Engineer: The target is a carrier domain-containing protein from a Gemmatimonadota bacterium, possibly just one domain of it: MERSELLKLALETLADYDTMMPSGPPDTLDEATVLFGPEGVFDSIGLVSFIAELEEAVNDEARAEITIADERALSAEKSPFRSLGALVDHVADRLGDG

The starting binder is a nanobody: QVQLVESGGGLVQAGGSLRLSCAASGSVDDIYRSGWYRQAPGKERELVAAIRIRDSSIYYADSVKGRFTISRDNAKNTVYLQMNSLKPEDTAVYYCAAITSRGFRRYWGQGTQVTVSS

How does it sit?

Analyst: Every structure and binding outcome here is computed, not measured. Numbering runs sequentially along each chain, without an antibody scheme.

The nanobody covers a target helix bearing Leu11, Glu12, Ala15 and Asp16, plus the loop after it. On the helix, the binder's Tyr32 and Arg52 engage Asp16, while its Phe104 lies across to the target's Leu29. In the loop, the target's Asp18 meets the binder's Arg33, Tyr37 and Arg106. The binder's Tyr59 rests on Thr19, and its Arg106 and Trp108 hydrogen-bond to Asp27.

Engineer: The first mutant is R52Y/F104G. Arg52, in CDR2, forms a salt bridge with the target's Asp16. Phe104, in CDR3, lies against Leu11, Glu12, Ala15 and Leu29, with a backbone hydrogen bond to Leu29. How would you characterise the predicted outcome?

Analyst: Impaired binding, with no reliable pose. Losing a charge pair or a large hydrophobic side chain could each be responsible. The starting design remains the parent sequence, the best so far, on which each mutant is built.

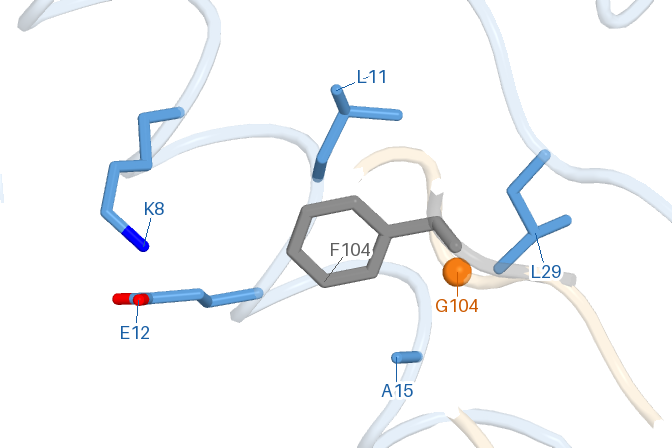
F104G overlaid on the parent pose near the target's Leu11, Glu12, Ala15 and Leu29, with the old side chain gray, the new residue orange and target residues blue. Here and below, any dashes link polar atoms that lie close in one sampled model; the description keeps to bonds found in a majority of the models.

Engineer: Tyr32, in CDR1, leans on the target's Glu12 and Asp16 and hydrogen-bonds to Asp16. Does Y32K reduce predicted affinity?

Analyst: Yes, it does, and the placement becomes uncertain. Lysine looks attractive beside acidic residues, but probably cannot replace the ring's broad surface and well-placed hydroxyl.

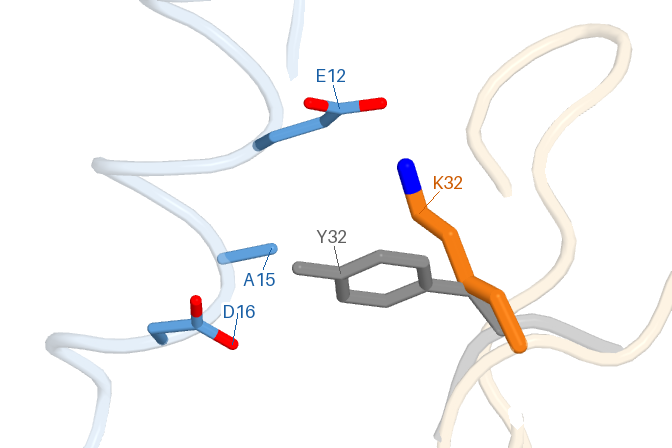
Y32K overlaid on the parent pose, beside the target's Glu12, Ala15 and Asp16.

Engineer: Ile99, in CDR3, only grazes the target's Ala15 and Leu29. Would you expect I99S to destabilise the complex?

Analyst: Yes, it is likely destabilised, and no dependable pose emerges. Such light contact hardly explains that; isoleucine's nonpolar bulk may fill space or support CDR3.

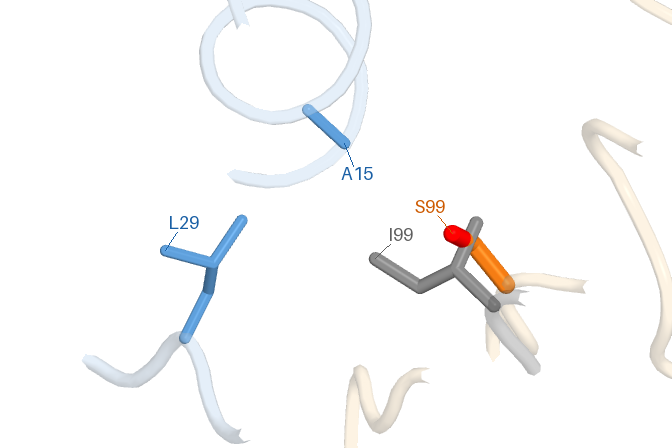
I99S with the target's Ala15 and Leu29.

Engineer: Ser57, in CDR2, has no lasting contact with the target. What is the prediction for S57A?

Analyst: Improved binding. Ala57 makes no steady contact either, but the binder's Tyr32 now also rests on the target's Ala15. Any effect is presumably indirect. S57A joins the parent sequence.

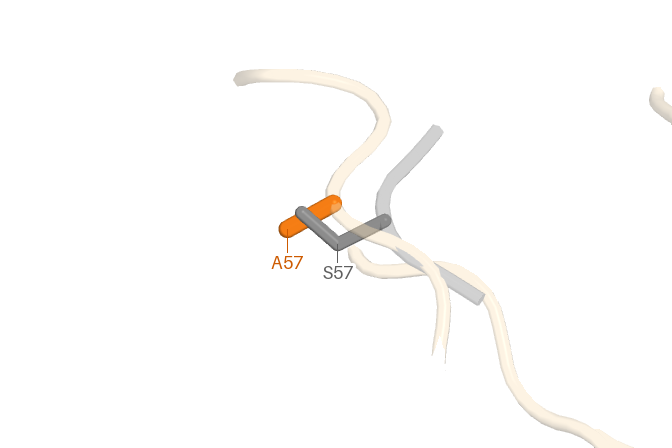
S57A, with no target residue close enough to draw.

Engineer: Take R33N/R52Y. Arg33, in CDR1, hydrogen-bonds to the backbone of the target's Ala15 and pairs with Asp18, while Arg52 pairs with Asp16. Is affinity predicted to fall?

Analyst: Yes, sharply, and the binder has no convincing placement. Stripping positive charge from opposite an acidic patch is the likely cause, though the swaps' shares can't be separated.

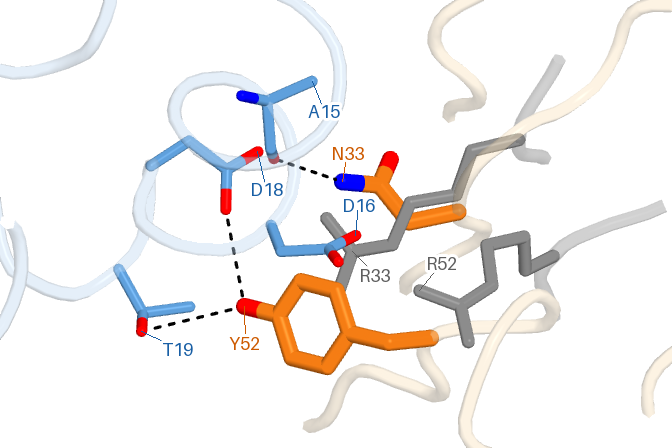
R33N/R52Y with the target's Ala15, Asp16, Asp18 and Thr19.

Engineer: In the current parent sequence, Phe104 contacts the target's Leu11, Glu12 and Leu29. Should F104W destabilise the complex?

Analyst: No, it is likely stabilised. Trp104 keeps those contacts and the backbone bond to Leu29, and reaches Ala15 too. The larger ring probably covers this mostly nonpolar patch more fully. F104W is carried forward.

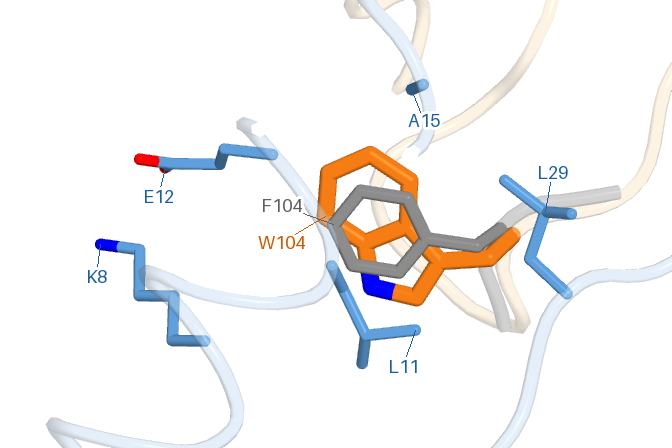
F104W with the target's Leu11, Glu12, Ala15 and Leu29.

Engineer: Ile53, in CDR2, makes no consistent target contact. Characterise the modelled outcome of I53S.

Analyst: Essentially unchanged binding. Serine also stays off the target, so polarity here seems to matter little. The parent sequence keeps isoleucine.

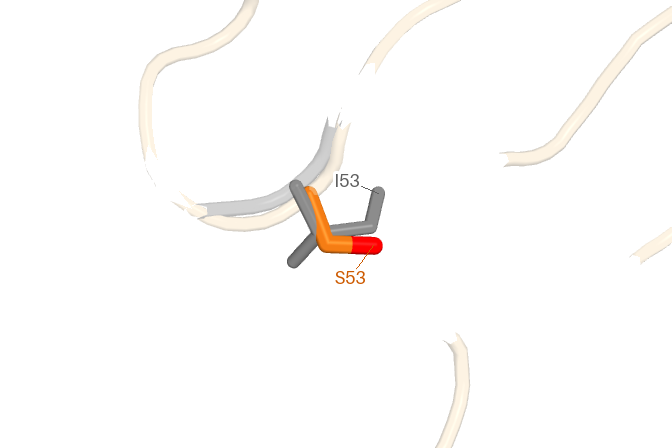
I53S, with no target residue near enough to show.

Engineer: Arg33 now forms salt bridges with the target's Asp16 and Asp18, besides its bond to the Ala15 backbone. Does R33L lower predicted affinity?

Analyst: Yes, greatly, leaving no trustworthy pose. Leucine offers neither charge nor a side-chain hydrogen-bond donor, so it probably leaves the aspartates poorly compensated.

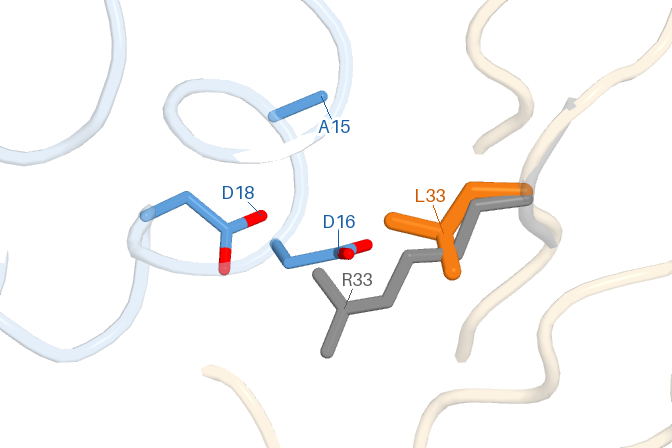
R33L overlaid on the parent pose, near the target's Ala15, Asp16 and Asp18.

Engineer: Asp30, in CDR1, has no regular partner on the target. Would you expect D30S to destabilise the complex?

Analyst: No, stability likely stays about the same. Ser30 finds no partner either, and the swap isn't kept.

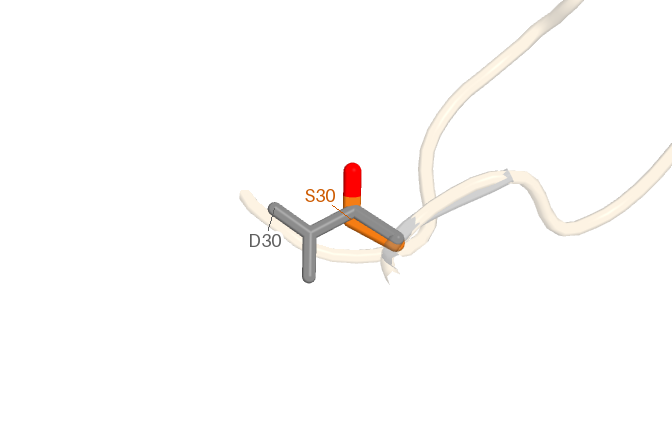
D30S, with no target residue within drawing range.

Engineer: The binder's neighbouring Asp29 also lacks steady contact. What is predicted for D29S/D30S?

Analyst: Much the same binding, so both aspartates stay. Removing negative charge might seem useful against an acidic site, but neither serine engages the target, and these positions are probably too remote.

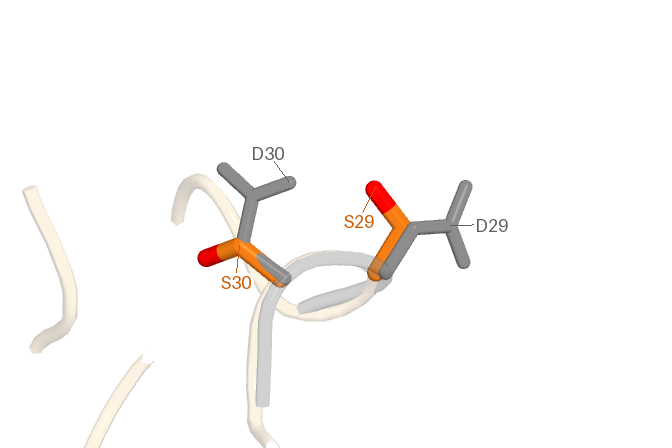
D29S/D30S, with no target residue close enough to appear.

Engineer: Gly103, in CDR3, brushes the target's Thr28 and Leu29. Does G103N reduce computed affinity?

Analyst: No, it leaves it roughly as is. Asn103 brushes the same residues, suggesting room for a side chain but little for it to do. Glycine stays.

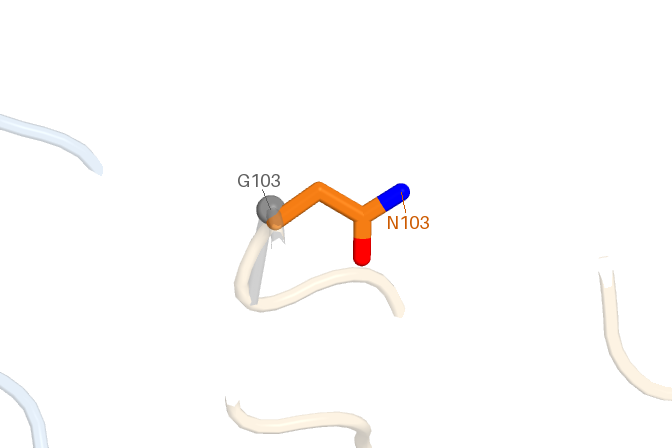
G103N, with no target residue drawn.

Engineer: Consider I53S/R105T. Ile53 is off the interface, and Arg105, in CDR3, lightly touches the target's Asp27 and Thr28. Would you expect a less stable complex?

Analyst: No, stability is likely similar, and neither swap is adopted. Ser53 stays clear and Thr105 keeps the faint contacts. Despite the nearby Asp27, charge at 105 appears dispensable.

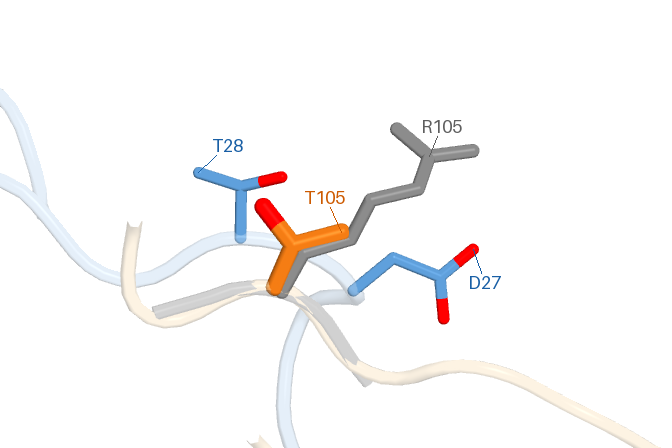
R105T with the target's Asp27 and Thr28.

Engineer: Ile99 now sits against the target's Leu29. How would you describe the modelled outcome of I99E?

Analyst: Severely impaired binding, with no credible pose. Glutamate would put a charge against a leucine, within an already acidic site. Together with serine, this suggests that 99 needs nonpolar bulk.

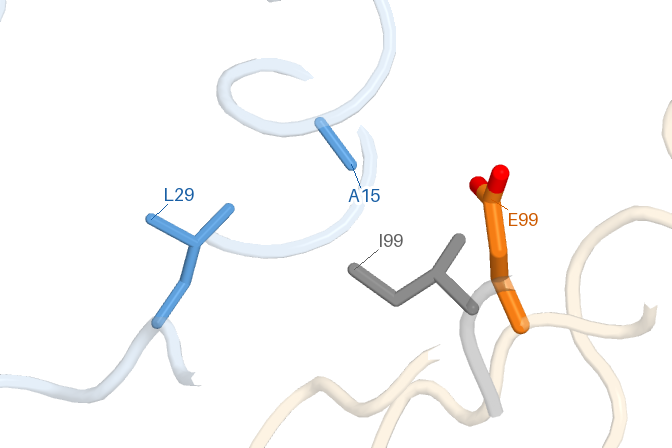
I99E with the target's Ala15 and Leu29.

Engineer: Back to Arg33, which links the target's Ala15, Asp16 and Asp18. Does R33Q reduce predicted affinity?

Analyst: Yes, though less than leucine does. Gln33 hydrogen-bonds to Asp18, and the binder's Tyr37 gains contact with Pro25, but the salt bridges and the Ala15 bond disappear. A neutral donor seems only a partial substitute.

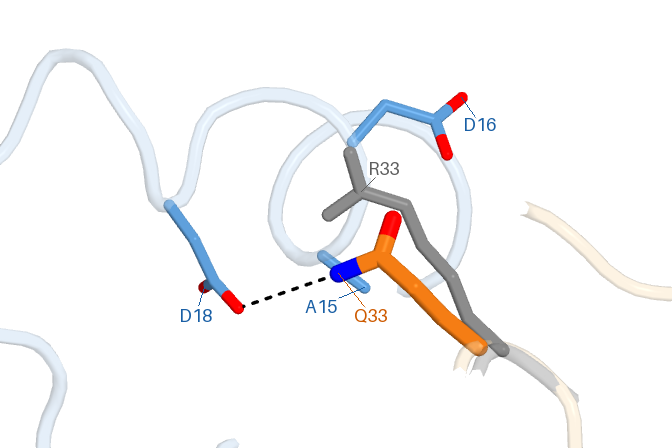
R33Q with the target's Ala15, Asp16 and Asp18.

Engineer: Now R33K/R105K, where Arg33 has those same partners and Arg105 skims the target's Asp27 and Thr28. Would you expect it to destabilise the complex?

Analyst: No, the complex is likely stabilised, and both swaps enter the parent sequence. Lys33 keeps the Ala15 bond and the Asp18 salt bridge, and Lys105 skims the same residues as before. The bridge from 33 to Asp16 goes, as does the bond from the binder's Tyr37 to Asp18. Retaining charge at 33 probably preserves the fit, but the contacts don't explain the gain, and neither swap can be credited alone.

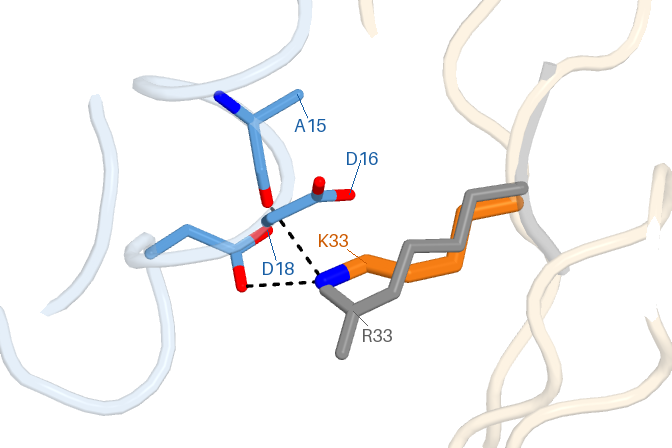
R33K with the target's Ala15, Asp16 and Asp18.

Engineer: In Y59K/I99V, the binder's Tyr59, in CDR2, starts against the target's Thr19, and Ile99 against Leu29. Characterise the predicted outcome.

Analyst: Impaired binding, so neither is kept. Lys59 still contacts Thr19 and adds a hydrogen bond to it. Val99 loses Leu29 and merely grazes Asp18, while the binder's Trp108 loses its bond to Asp27. Valine may be too short, although the lysine could also contribute.

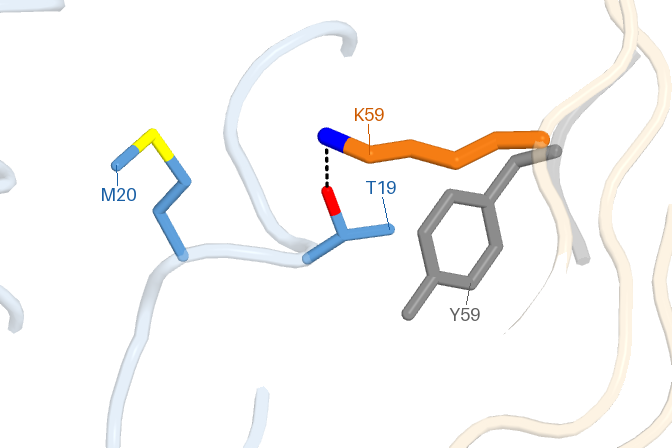
Y59K with the target's Thr19 and Met20.

Engineer: Arg54, in CDR2, makes glancing contact with the target's Glu12 and Asp16. Does R54Y weaken predicted binding?

Analyst: No, it stays about level. Tyr54 has no steady contact, so the arginine probably adds little, though it remains in the parent sequence.

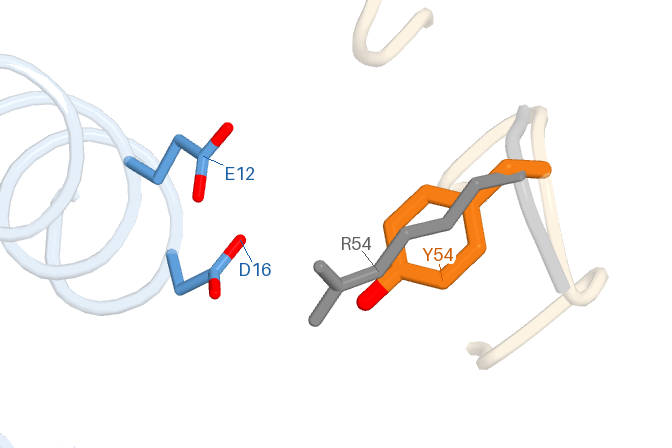
R54Y with the target's Glu12 and Asp16.

Engineer: Arg106, in CDR3, forms a salt bridge with the target's Asp18, lies along Pro25 and Asp27, and bonds backbone to backbone with Asp27. Would you expect R106K to destabilise the complex?

Analyst: Yes, it likely does. Lys106 keeps the packing and backbone bond but loses the salt bridge, and the binder's Trp108 loses its bond to Asp27. Arginine's longer reach and broad charged tip probably matter here, so it stays.

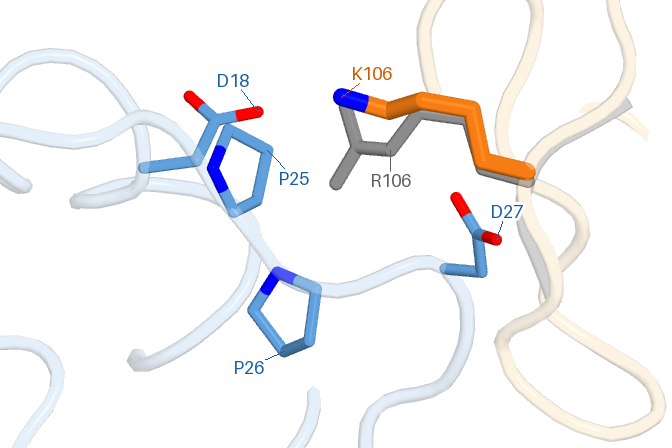
R106K with the target's Asp18, Pro25, Pro26 and Asp27.

Engineer: For Y32R/R52L, Tyr32 covers the target's Glu12, Ala15 and Asp16 and hydrogen-bonds to Asp16, while Arg52 lies against Asp16 in a salt bridge. What is the predicted outcome?

Analyst: Greatly impaired binding, with no settled pose. Both existing partners of Asp16 are replaced together. As with lysine at 32, positive charge seems a poor replacement for the ring, and leucine at 52 cannot form a salt bridge.

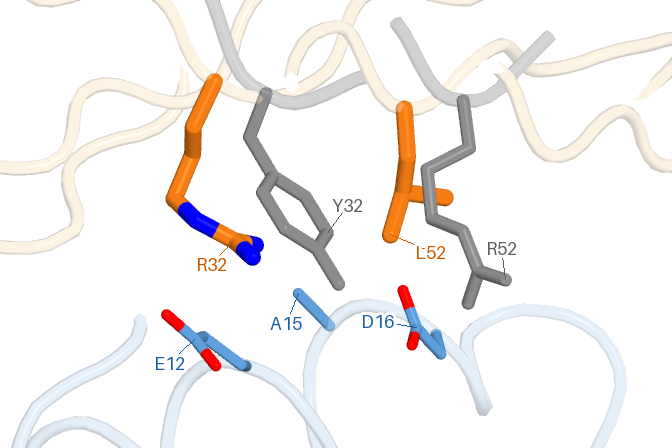
Y32R/R52L with the target's Glu12, Ala15 and Asp16.

Engineer: Which design comes out best overall?

Analyst: The one carrying R33K/S57A/F104W/R105K, predicted to bind far better than the start, with a confidently modelled interface: QVQLVESGGGLVQAGGSLRLSCAASGSVDDIYKSGWYRQAPGKERELVAAIRIRDSAIYYADSVKGRFTISRDNAKNTVYLQMNSLKPEDTAVYYCAAITSRGWKRYWGQGTQVTVSS

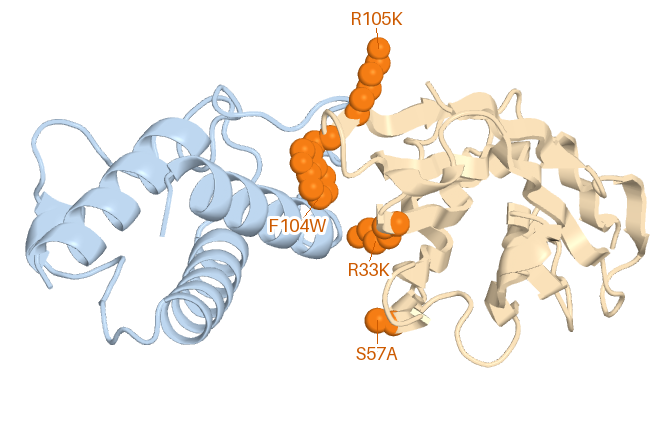
The whole final complex, with the target pale blue, the binder pale orange and side chains that differ from the start as orange spheres.

Engineer: What does this target want from a binder?

Analyst: The predictions favor well-placed positive charges beside nonpolar packing. Facing the target's Asp18, they favor a basic residue at binder position 33, lysine in the best design, and specifically arginine at 106. Facing Asp16, they favor Tyr32 and probably Arg52, although 52 only ever changes alongside another position.

Around the target's Leu11, Ala15 and Leu29, they favor a large aromatic at 104, tryptophan over phenylalanine, with isoleucine at 99 against Leu29. The best design also retains backbone bonds from 104 to Leu29 and 106 to Asp27, and Trp108's bond to Asp27, while the binder's Leu47 and Tyr59 rest on Thr19. Alanine is preferred to serine at 57, for no evident structural reason.

They disfavor neutral residues at 33, polar or acidic ones at 99, and trading Tyr32's ring for a charge. The swaps seen at binder positions 29, 30, 53, 54 and 103, and threonine at 105, make little predicted difference.